# Mutating a nanobody against elongation factor Ts

The target is elongation factor Ts from Citrifermentans bemidjiense.

Target sequence: MSITAAQVNELRKATGAGLMDCKKALTETGGDHEKAIDYLRTKGLAAASKKAGRAATEGLVGSYIHAGGKIGVLVEVNCETDFVAKNENFQGFVKDIAMHIAAASPLYVRREEVPAELIEREKAIYREKAKESGKPAAIIEKILDGQINKFFADICLLEQTYVKDPDKTIQTFLNETIASIGENMSIRRFAKFVLGEGLAKKESDFAAEVAAAVGQ

Starting nanobody, numbered sequentially along the chain: EVQLVESGGGLVQPGGSLRLSCAASGRLDDFILVAWYRQAPGKGRELVAGILLDGYLHYADSVKGRFTISRDNAKNTLYLQMNSLRPEDTAVYYCAALDPYRRSPKRLKPSSMSYWGQGTLVTVSS

The two are predicted to dock like this:
Amino acid sequence: MSITAAQVNELRKATGAGLMDCKKALTETGGDHEKAIDYLRTKGLAAASKKAGRAATEGLVGSYIHAGGKIGVLVEVNCETDFVAKNENFQGFVKDIAMHIAAASPLYVRREEVPAELIEREKAIYREKAKESGKPAAIIEKILDGQINKFFADICLLEQTYVKDPDKTIQTFLNETIASIGENMSIRRFAKFVLGEGLAKKESDFAAEVAAAVGQ
Amino acid sequence: EVQLVESGGGLVQPGGSLRLSCAASGRLDDFILVAWYRQAPGKGRELVAGILLDGYLHYADSVKGRFTISRDNAKNTLYLQMNSLRPEDTAVYYCAALDPYRRSPKRLKPSSMSYWGQGTLVTVSS
């Protein structure tokens, strides 16, 4: 057992886990950094699962306003106690999620919030495209399942790849933070505003519609 | 509409260096991503390096440690310093930007970019 403080700190930086957990992970994996990461990820998922049913009604409304004020995000993240809500690690997580939302533009927190009508519309589009391939119906349904999962990964925050770490989803990032902090947490809701989004450019849109109608 | 104009491409020997510049007609700070892409003959465009809205730097694995992306917001110019160039770095290099008004964020994919420059050719050969 020649686990050094440097090894422990390196693992802690890479994973965000507590010092004792990092030491245990290195001990259990014979000092192998990559295996210790895998050990901690597996343990973190188990710890997060055990905490998932605990009430979490405290937390923080975090914000991100991009330079120039053209992008703004609010996000609510819950935890169990006001003590954790004031903790720098918790607040850092909330800021990271707000910045991710600003960059990645999710529409929903989780797939269970996506309206059934939207899901069926997406399925219909992919089904029609797949029929043009001439493949058997059973193969088309497998392709459709894959496309729907990609759709969820595009629009659901928890299923998006974290913009700063392509090896993890936001759900994995949340689970790791729950394990590190020791309280149940959830990302409840968010809003993203982009200046001018949804405003009609009536003169420009009308000209384009007229040109399209007359074949110009 | 934002215009992006690249310069600095050319012929260089293996092991050499080049610095690419991309002048923008608008503020670089207004984009979710400003980035360099490249396209080798017969291949698709691939991300080389990018700067995310909070200043986070992303590099393709193939260029880490050799290339450095930077920007000068006062001059609205994006740079790519390319060192230790190899023949496989030969490509047309494009400046690109991702507008915050895009709704679907496949952010690093070329199809997600809002604006493109016309490209500058970099050739690495003896």
């Amino acid at each position: 057992m020649s686990i050094t403080a440097a090894q422990v700190n390196e693992l802690r930086k890479a994973t965000g886990a507590g010092l004792m957990d990092c030491k245990k992970a290195l001990t259990e994996t014979g000092g192998d950094h990559e295996k210790a990461i895998d050990y901690l990820r597996t343990k973190g998922l188990a710890a997060a699962s055990k905490k998932a049913g605990r009430a979490a009604t405290e937390g923080l409304v975090g914000s991100y306003i991009h330079a120039g004020g053209k992008i703004g995000v609010l996000v609510e993240v819950n935890c169990e106690t006001d003590f954790v809500a004031k903790n720098e690690n918790f607040q850092g997580f909330v800021k990271d999620i707000a910045m991710h939302i600003a960059a990645a533009s999710p529409l929903y927190v989780r797939r269970e919030e996506v309206p059934a009508e939207l899901i069926e519309r997406e399925k219909a589009i992919y089904r029609e495209k797949a029929k043009e391939s001439g493949k058997p119906a059973a193969i088309i349904e497998k392709i459709l399942d894959g496309q729907i999962n990609k759709f969820f990964a595009d629009i659901c925050l928890l299923e998006q790849t974290y913009v700063k770490d392509p090896d993890k989803t936001i759900q994995t990032f949340l689970n790791e933070t729950i394990a590190s902090i020791g309280e149940n947490m959830s990302i409840r809701r968010f809003a993203k505003f982009v200046l001018g989004e949804g405003l009609a450019k009536k003169e420009s849109d009308f000209a384009a519609e007229v040109a399209a109608a007359v074949g110009q | 509409e934002v215009q992006l104009v690249e310069s600095g491409g050319g012929l260089v020997q293996p092991g050499g260096s080049l610095r690419l510049s991309c002048a923008a007609s608008g503020r670089l700070d207004d984009f979710i991503l400003v980035a360099w892409y490249r396209q080798a003959p017969g291949k698709g465009r691939e991300l080389v390096a990018g700067i995310l809205l909070d200043g986070y730097l992303h590099y393709a694995d193939s260029v880490k440690g050799r290339f450095t992306i930077s920007r000068d917001n006062a001059k609205n110019t994006l740079y790519l310093q390319m060192n230790s160039l190899r023949p496989e770095d030969t490509a047309v290099y494009y400046c690109a930007a991702l507008d915050p008004y895009r709704r679907s964020p496949k952010r690093l994919k070329p199809s997600s970019m809002s604006y493109w420059g016309q490209g500058t050719l970099v050739t690495v050969s003896s």

Every structure and every effect on binding described here comes from computation, not from an experiment.

## Step 1: p.Asp30Phe/p.Tyr56Asp

What happens when CDR1 trades an acid for a ring and CDR2 does the reverse?

Result: Predicted binding is much weaker, so the starting design remains the baseline. There, Asp30 forms a salt bridge with target Lys70, while Tyr56 lies against target Lys164 and hydrogen-bonds to its backbone. The variant cannot be placed reliably, and neither mutation can be singled out.

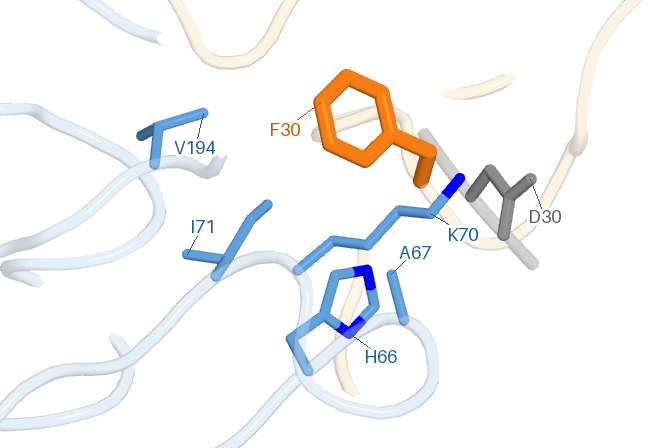
The p.Asp30Phe site near target His66, Lys70 and Ile71, with the old side chain gray, the new one orange and target residues blue. Dashes in these pictures mark polar contacts in a single prediction; the text follows the consensus of the predictions, so the two can differ.

## Step 2: p.Phe31Met

Does a flexible side chain in place of this CDR1 ring matter?

Result: Predicted binding is essentially unchanged, and the baseline stays. Phe31 only grazes target His66 and methionine finds no lasting partner, suggesting a peripheral position.

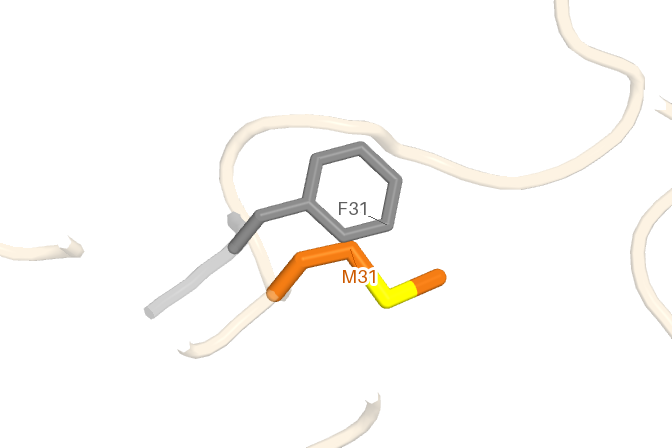
The p.Phe31Met site, with no target residue near enough to draw.

## Step 3: p.Tyr56Thr

How does a small hydroxyl-bearing residue fare at CDR2 position 56?

Result: This variant is expected to be a weaker binder and is dropped. Its modelled position is too uncertain to interpret, but threonine is probably too short to reproduce tyrosine's contacts with target Lys164.

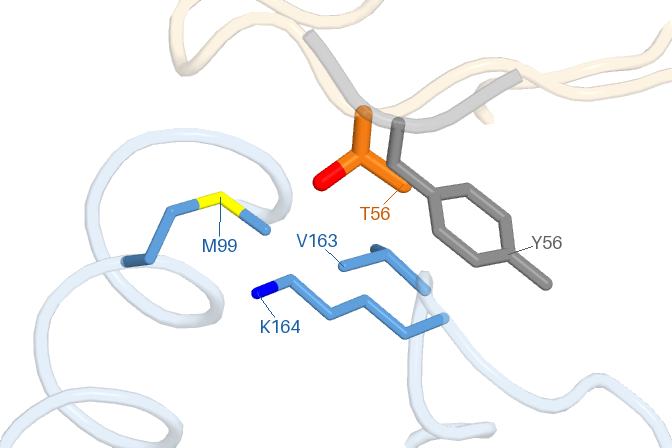
The p.Tyr56Thr mutation beside target Met99, Val163 and Lys164.

## Step 4: p.Tyr56Phe

What if position 56 keeps the ring and loses the hydroxyl?

Result: Predicted binding is stronger, and Phe56 joins the baseline. The hydrogen bond to the backbone of target Lys164 disappears, but the ring still rests on that residue. Binder His58 now touches the same lysine and hydrogen-bonds to the backbone of target Val163, while binder Asp54 gains contact with target Tyr64. Removing the hydroxyl may let these neighbours settle more favorably.

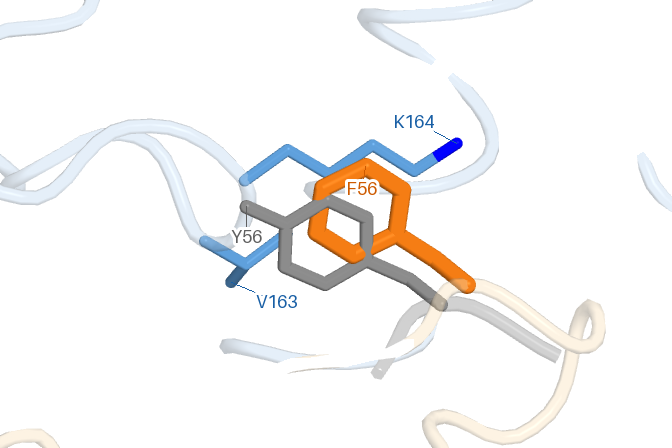
The p.Tyr56Phe mutation beside target Val163 and Lys164.

## Step 5: p.Arg107Leu

What does exchanging a charge for a hydrocarbon do in CDR3?

Result: The design is expected to be a stronger binder and becomes the baseline. Arg107 touches only target Val163 in the previous baseline, whereas leucine meets target Ala103 too. Both are nonpolar, which plausibly suits leucine better than a charged group. Binder Arg103 also picks up target Ser105.

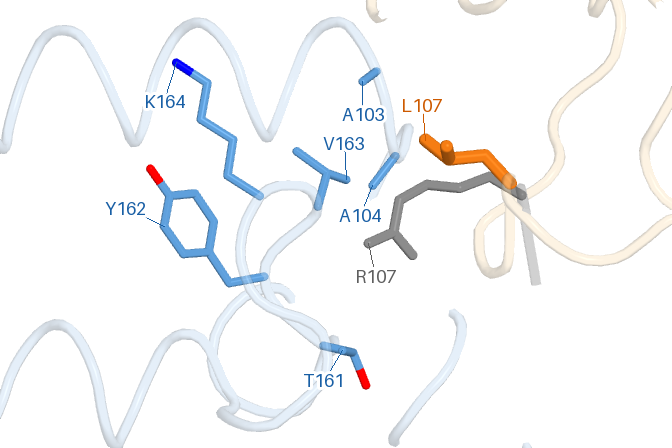
The p.Arg107Leu mutation among target Ala103, Ala104, Val163 and Lys164.

## Step 6: p.Phe56Leu

How does an aliphatic side chain compare with the ring at position 56?

Result: Predicted binding is weaker, so Phe56 stays. Leucine reaches target Val163 as well as Lys164, but binder Asp54 loses its salt bridge to that lysine and its contacts with target Tyr64 and Met99. The flat ring may help hold this part of CDR2 in place.

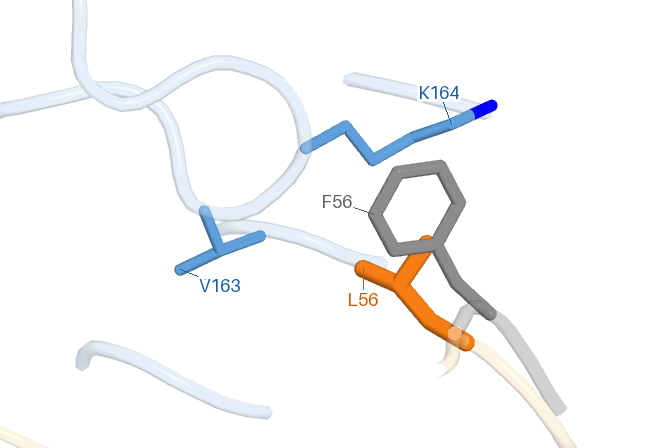
The p.Phe56Leu mutation with target Val163 and Lys164.

## Step 7: p.Ile32Glu

What is the effect of an acid at CDR1 position 32?

Result: A much weaker binder is expected, and Ile32 is retained. Isoleucine sits against target Ala103, while the glutamate variant yields no trustworthy arrangement. A likely reason is the cost of stripping water from a charge next to a nonpolar surface.

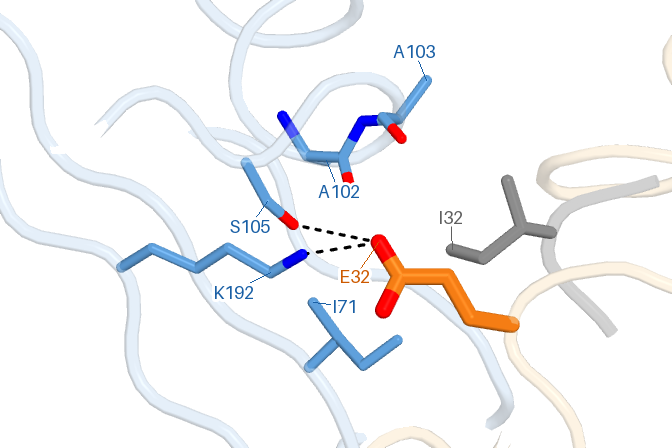
The p.Ile32Glu mutation near target Ile71, Ala102 and Ala103.

## Step 8: p.Leu52Phe

What does a larger hydrophobic residue do at CDR2 position 52?

Result: Predicted binding is much weaker, leaving the baseline as it is. Leu52 contacts target Val163 and Lys164, but phenylalanine keeps only the valine. Binder His58 loses its hydrogen bond to that valine's backbone, and binder Tyr101 loses its packing against target Leu195. The extra bulk may shift the nanobody out of register.

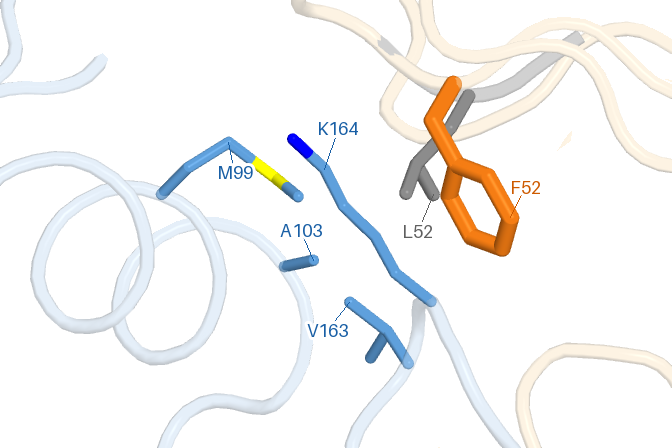
The p.Leu52Phe mutation with target Met99, Ala103, Val163 and Lys164.

## Step 9: p.Pro105Gln/p.Lys106Arg

How does CDR3 respond to replacing a proline and its basic neighbour?

Result: The pair gives weaker predicted binding and is set aside. Gln105 preserves proline's contact with target Asp154, while Arg106 loses lysine's faint touch there. These small differences explain little, though losing proline's rigidity could contribute.

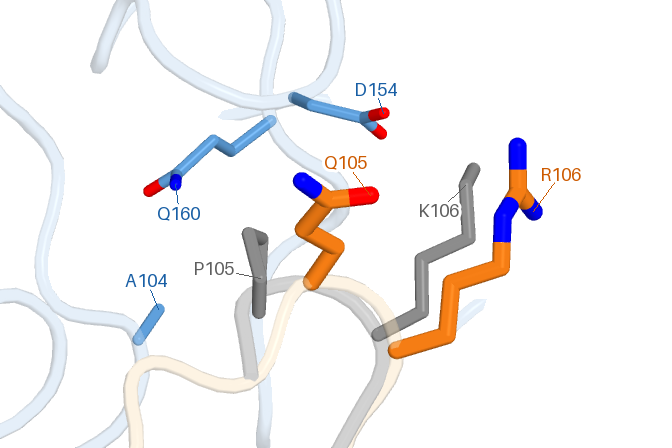
The p.Pro105Gln/p.Lys106Arg pair near target Ala104, Asp154 and Gln160.

## Step 10: p.Arg103Lys/p.Pro105Glu

What about a shorter base and a new acid in the same loop?

Result: This is expected to be a weaker binder, so neither mutation is kept. Lys103 gives up arginine's contact with target Ser105, and Glu105 brings a negative charge against target Asp154. Binder Arg27 also ends up near the like-charged target Lys70. Lost packing and repulsion are both plausible causes.

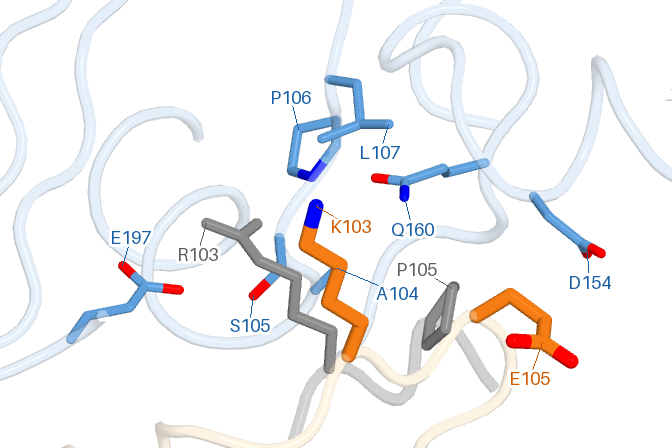
The p.Arg103Lys/p.Pro105Glu pair near target Ser105, Leu107 and Asp154.

## Step 11: p.Leu107Gln

How does a polar residue of similar size do at binder position 107?

Result: Predicted binding is weaker, and leucine remains. Its packing against target Ala103 and Val163 gives way to glancing contacts with target Ala104 and Val163. An amide seems a poorer match for this nonpolar patch.

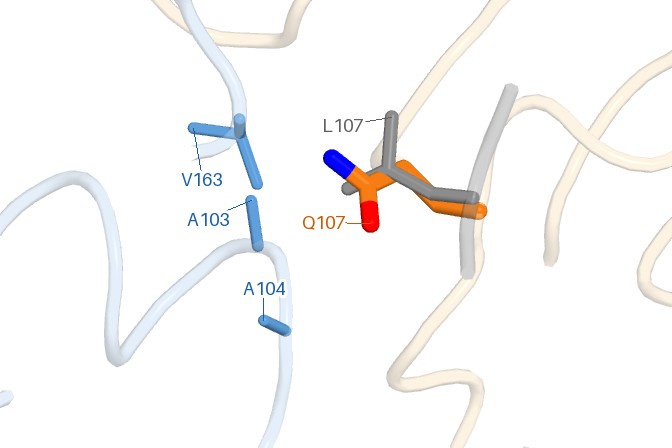
The p.Leu107Gln mutation facing target Ala103, Ala104 and Val163.

## Step 12: p.Phe56Tyr/p.Tyr101Arg

What follows when tyrosine returns to CDR2 and a CDR3 tyrosine becomes arginine?

Result: The baseline holds, as predicted binding is weaker. Tyr56 regains its hydrogen bond to the backbone of target Lys164. Arg101 keeps target Val194 and reaches target Glu197, but loses both packing and a backbone hydrogen bond at target Leu195. Step 4 already favors phenylalanine at 56, so arginine's share of the loss is unclear.

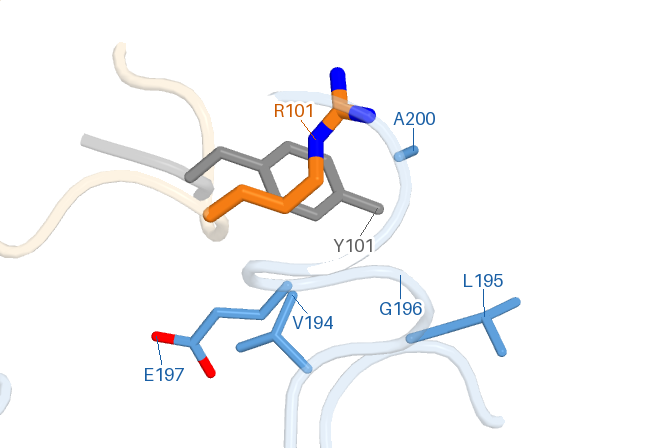
The p.Tyr101Arg mutation beside target Val194, Leu195 and Glu197.

## Step 13: p.Asp54Ser

What happens when CDR2 position 54 becomes small and neutral?

Result: The variant is expected to be a much weaker binder, so Asp54 stays. Aspartate forms a salt bridge with target Lys164 and nestles against target Tyr64 and Met99. Serine offers only a hydrogen bond to that tyrosine, apparently too little to replace the charge pair and packing.

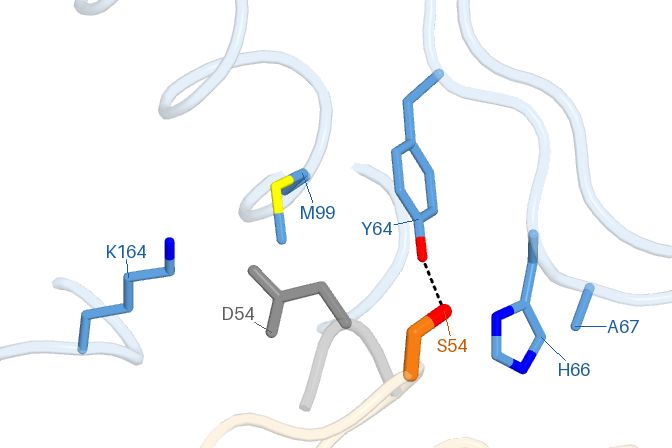
The p.Asp54Ser mutation among target Tyr64, His66, Met99 and Lys164.

## Step 14: p.Asp30Leu/p.Pro105Ala

How do leucine in CDR1 and alanine in CDR3 work together?

Result: Predicted binding is about the same, and the pair is not adopted. Leu30 exchanges the salt bridge to target Lys70 for contact with target Ala67. Ala105 keeps target Asp154 and adds target Gln160, while binder Arg103 forms a salt bridge with that aspartate. Gains may offset losses, or both positions may tolerate these residues.

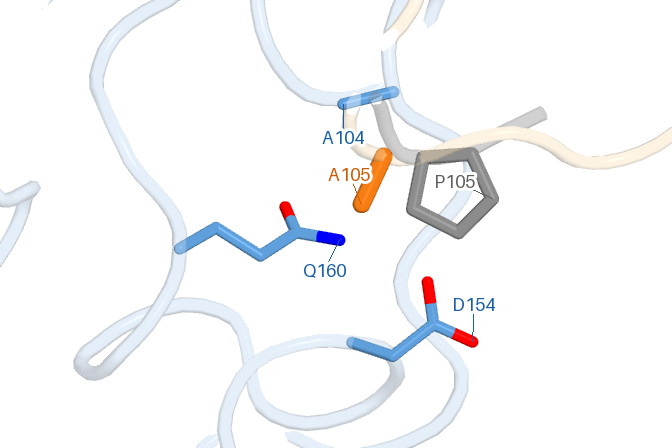
The p.Pro105Ala mutation near target Ala104, Asp154 and Gln160.

## Step 15: p.Leu107Gly

What if binder position 107 has no side chain?

Result: Predicted binding is much weaker, and glycine is discarded. The contacts with target Ala103 and Val163 vanish, and over in CDR2, Asp54 loses target Tyr64, Met99 and Lys164. An uncovered patch and a looser loop may unsettle the wider interface.

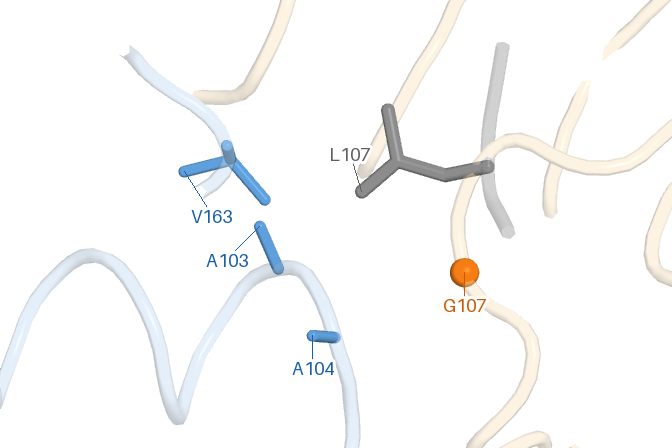
The p.Leu107Gly mutation facing target Ala103, Ala104 and Val163.

## Step 16: p.Ser104Ala/p.Leu107Val

What comes of trimming two CDR3 side chains?

Result: A stronger binder is expected, and both mutations enter the baseline. Valine keeps leucine's contacts with target Ala103 and Val163. Binder Ala104 brushes target Ala103, as serine does, and now target Ala104 too. Compact nonpolar groups may fit well here, but the nearly identical contacts neither explain the gain nor show which mutation supplies it.

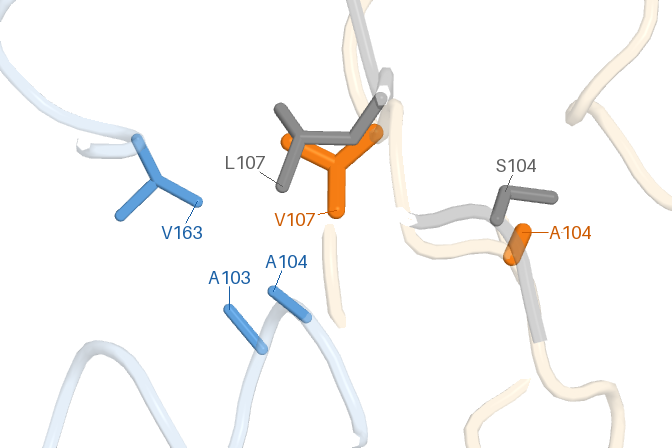
The p.Ser104Ala/p.Leu107Val pair facing target Ala103, Ala104 and Val163.

## Step 17: p.Leu52Trp/p.Leu53Thr

What if one CDR2 leucine grows while the next becomes smaller and polar?

Result: Predicted binding is much weaker, so both leucines stay. Trp52 extends beyond target Val163 to Met99, Ala103 and Lys164, while Thr53 keeps target Met99 but loses Tyr64 and His66. Binder Asp29 loses its backbone hydrogen bond to target His66, and binder Asp30 its salt bridge to target Lys70. Crowding at 52 would agree with step 8, although threonine may also be costly.

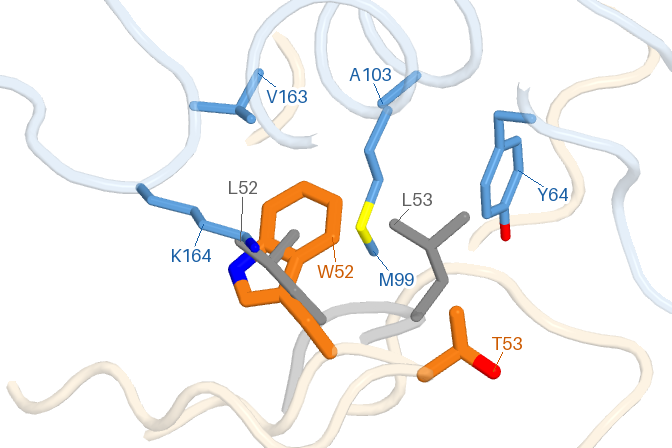
The p.Leu52Trp/p.Leu53Thr pair near target Tyr64, Met99, Val163 and Lys164, with the old binder overlaid on the new pose.

## The design with p.Tyr56Phe/p.Ser104Ala/p.Arg107Val

The baseline from step 16 is the best overall. Its interface is modelled with confidence, and its predicted binding is much stronger than that of the starting nanobody.

Final sequence: EVQLVESGGGLVQPGGSLRLSCAASGRLDDFILVAWYRQAPGKGRELVAGILLDGFLHYADSVKGRFTISRDNAKNTLYLQMNSLRPEDTAVYYCAALDPYRRAPKVLKPSSMSYWGQGTLVTVSS

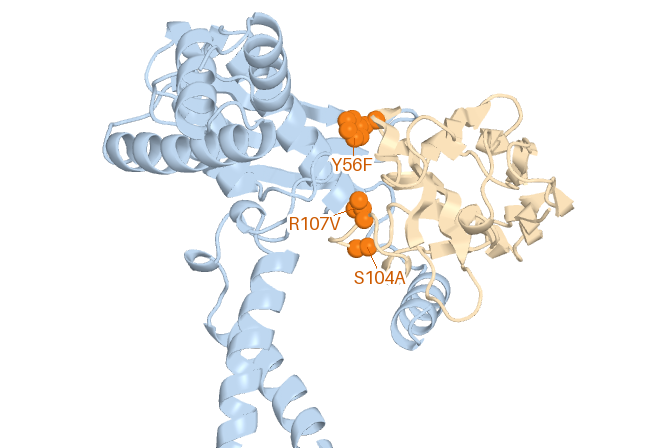
The whole final complex, with the target pale blue, the binder pale orange and side chains that differ from the start as orange spheres.

## What this target wants from a binder

The predictions favor a closely fitted CDR2. Leu52 rests on target Val163, Leu53 meets target Tyr64, His66 and Met99, and an acid at 54 pairs with target Lys164. Phenylalanine is the best residue tried at 56, against the same lysine, with binder His58 bonding to the nearby target backbone.

They also favor aliphatic side chains around target Ala103: isoleucine at binder position 32, and leucine or valine at 107, the latter tested only alongside alanine at 104. Binder Tyr101 covers target Val194 and Leu195, while binder Pro105 and Lys106 face target Asp154, though none of these three is tested alone. Binder positions 30 and 31 appear to allow some variation.

The predictions argue against aromatic bulk at binder position 52, removing the acid at 54 or the ring at 56, an acid at 32, and a polar or missing side chain at 107. A negative charge beside target Asp154 is probably best avoided too.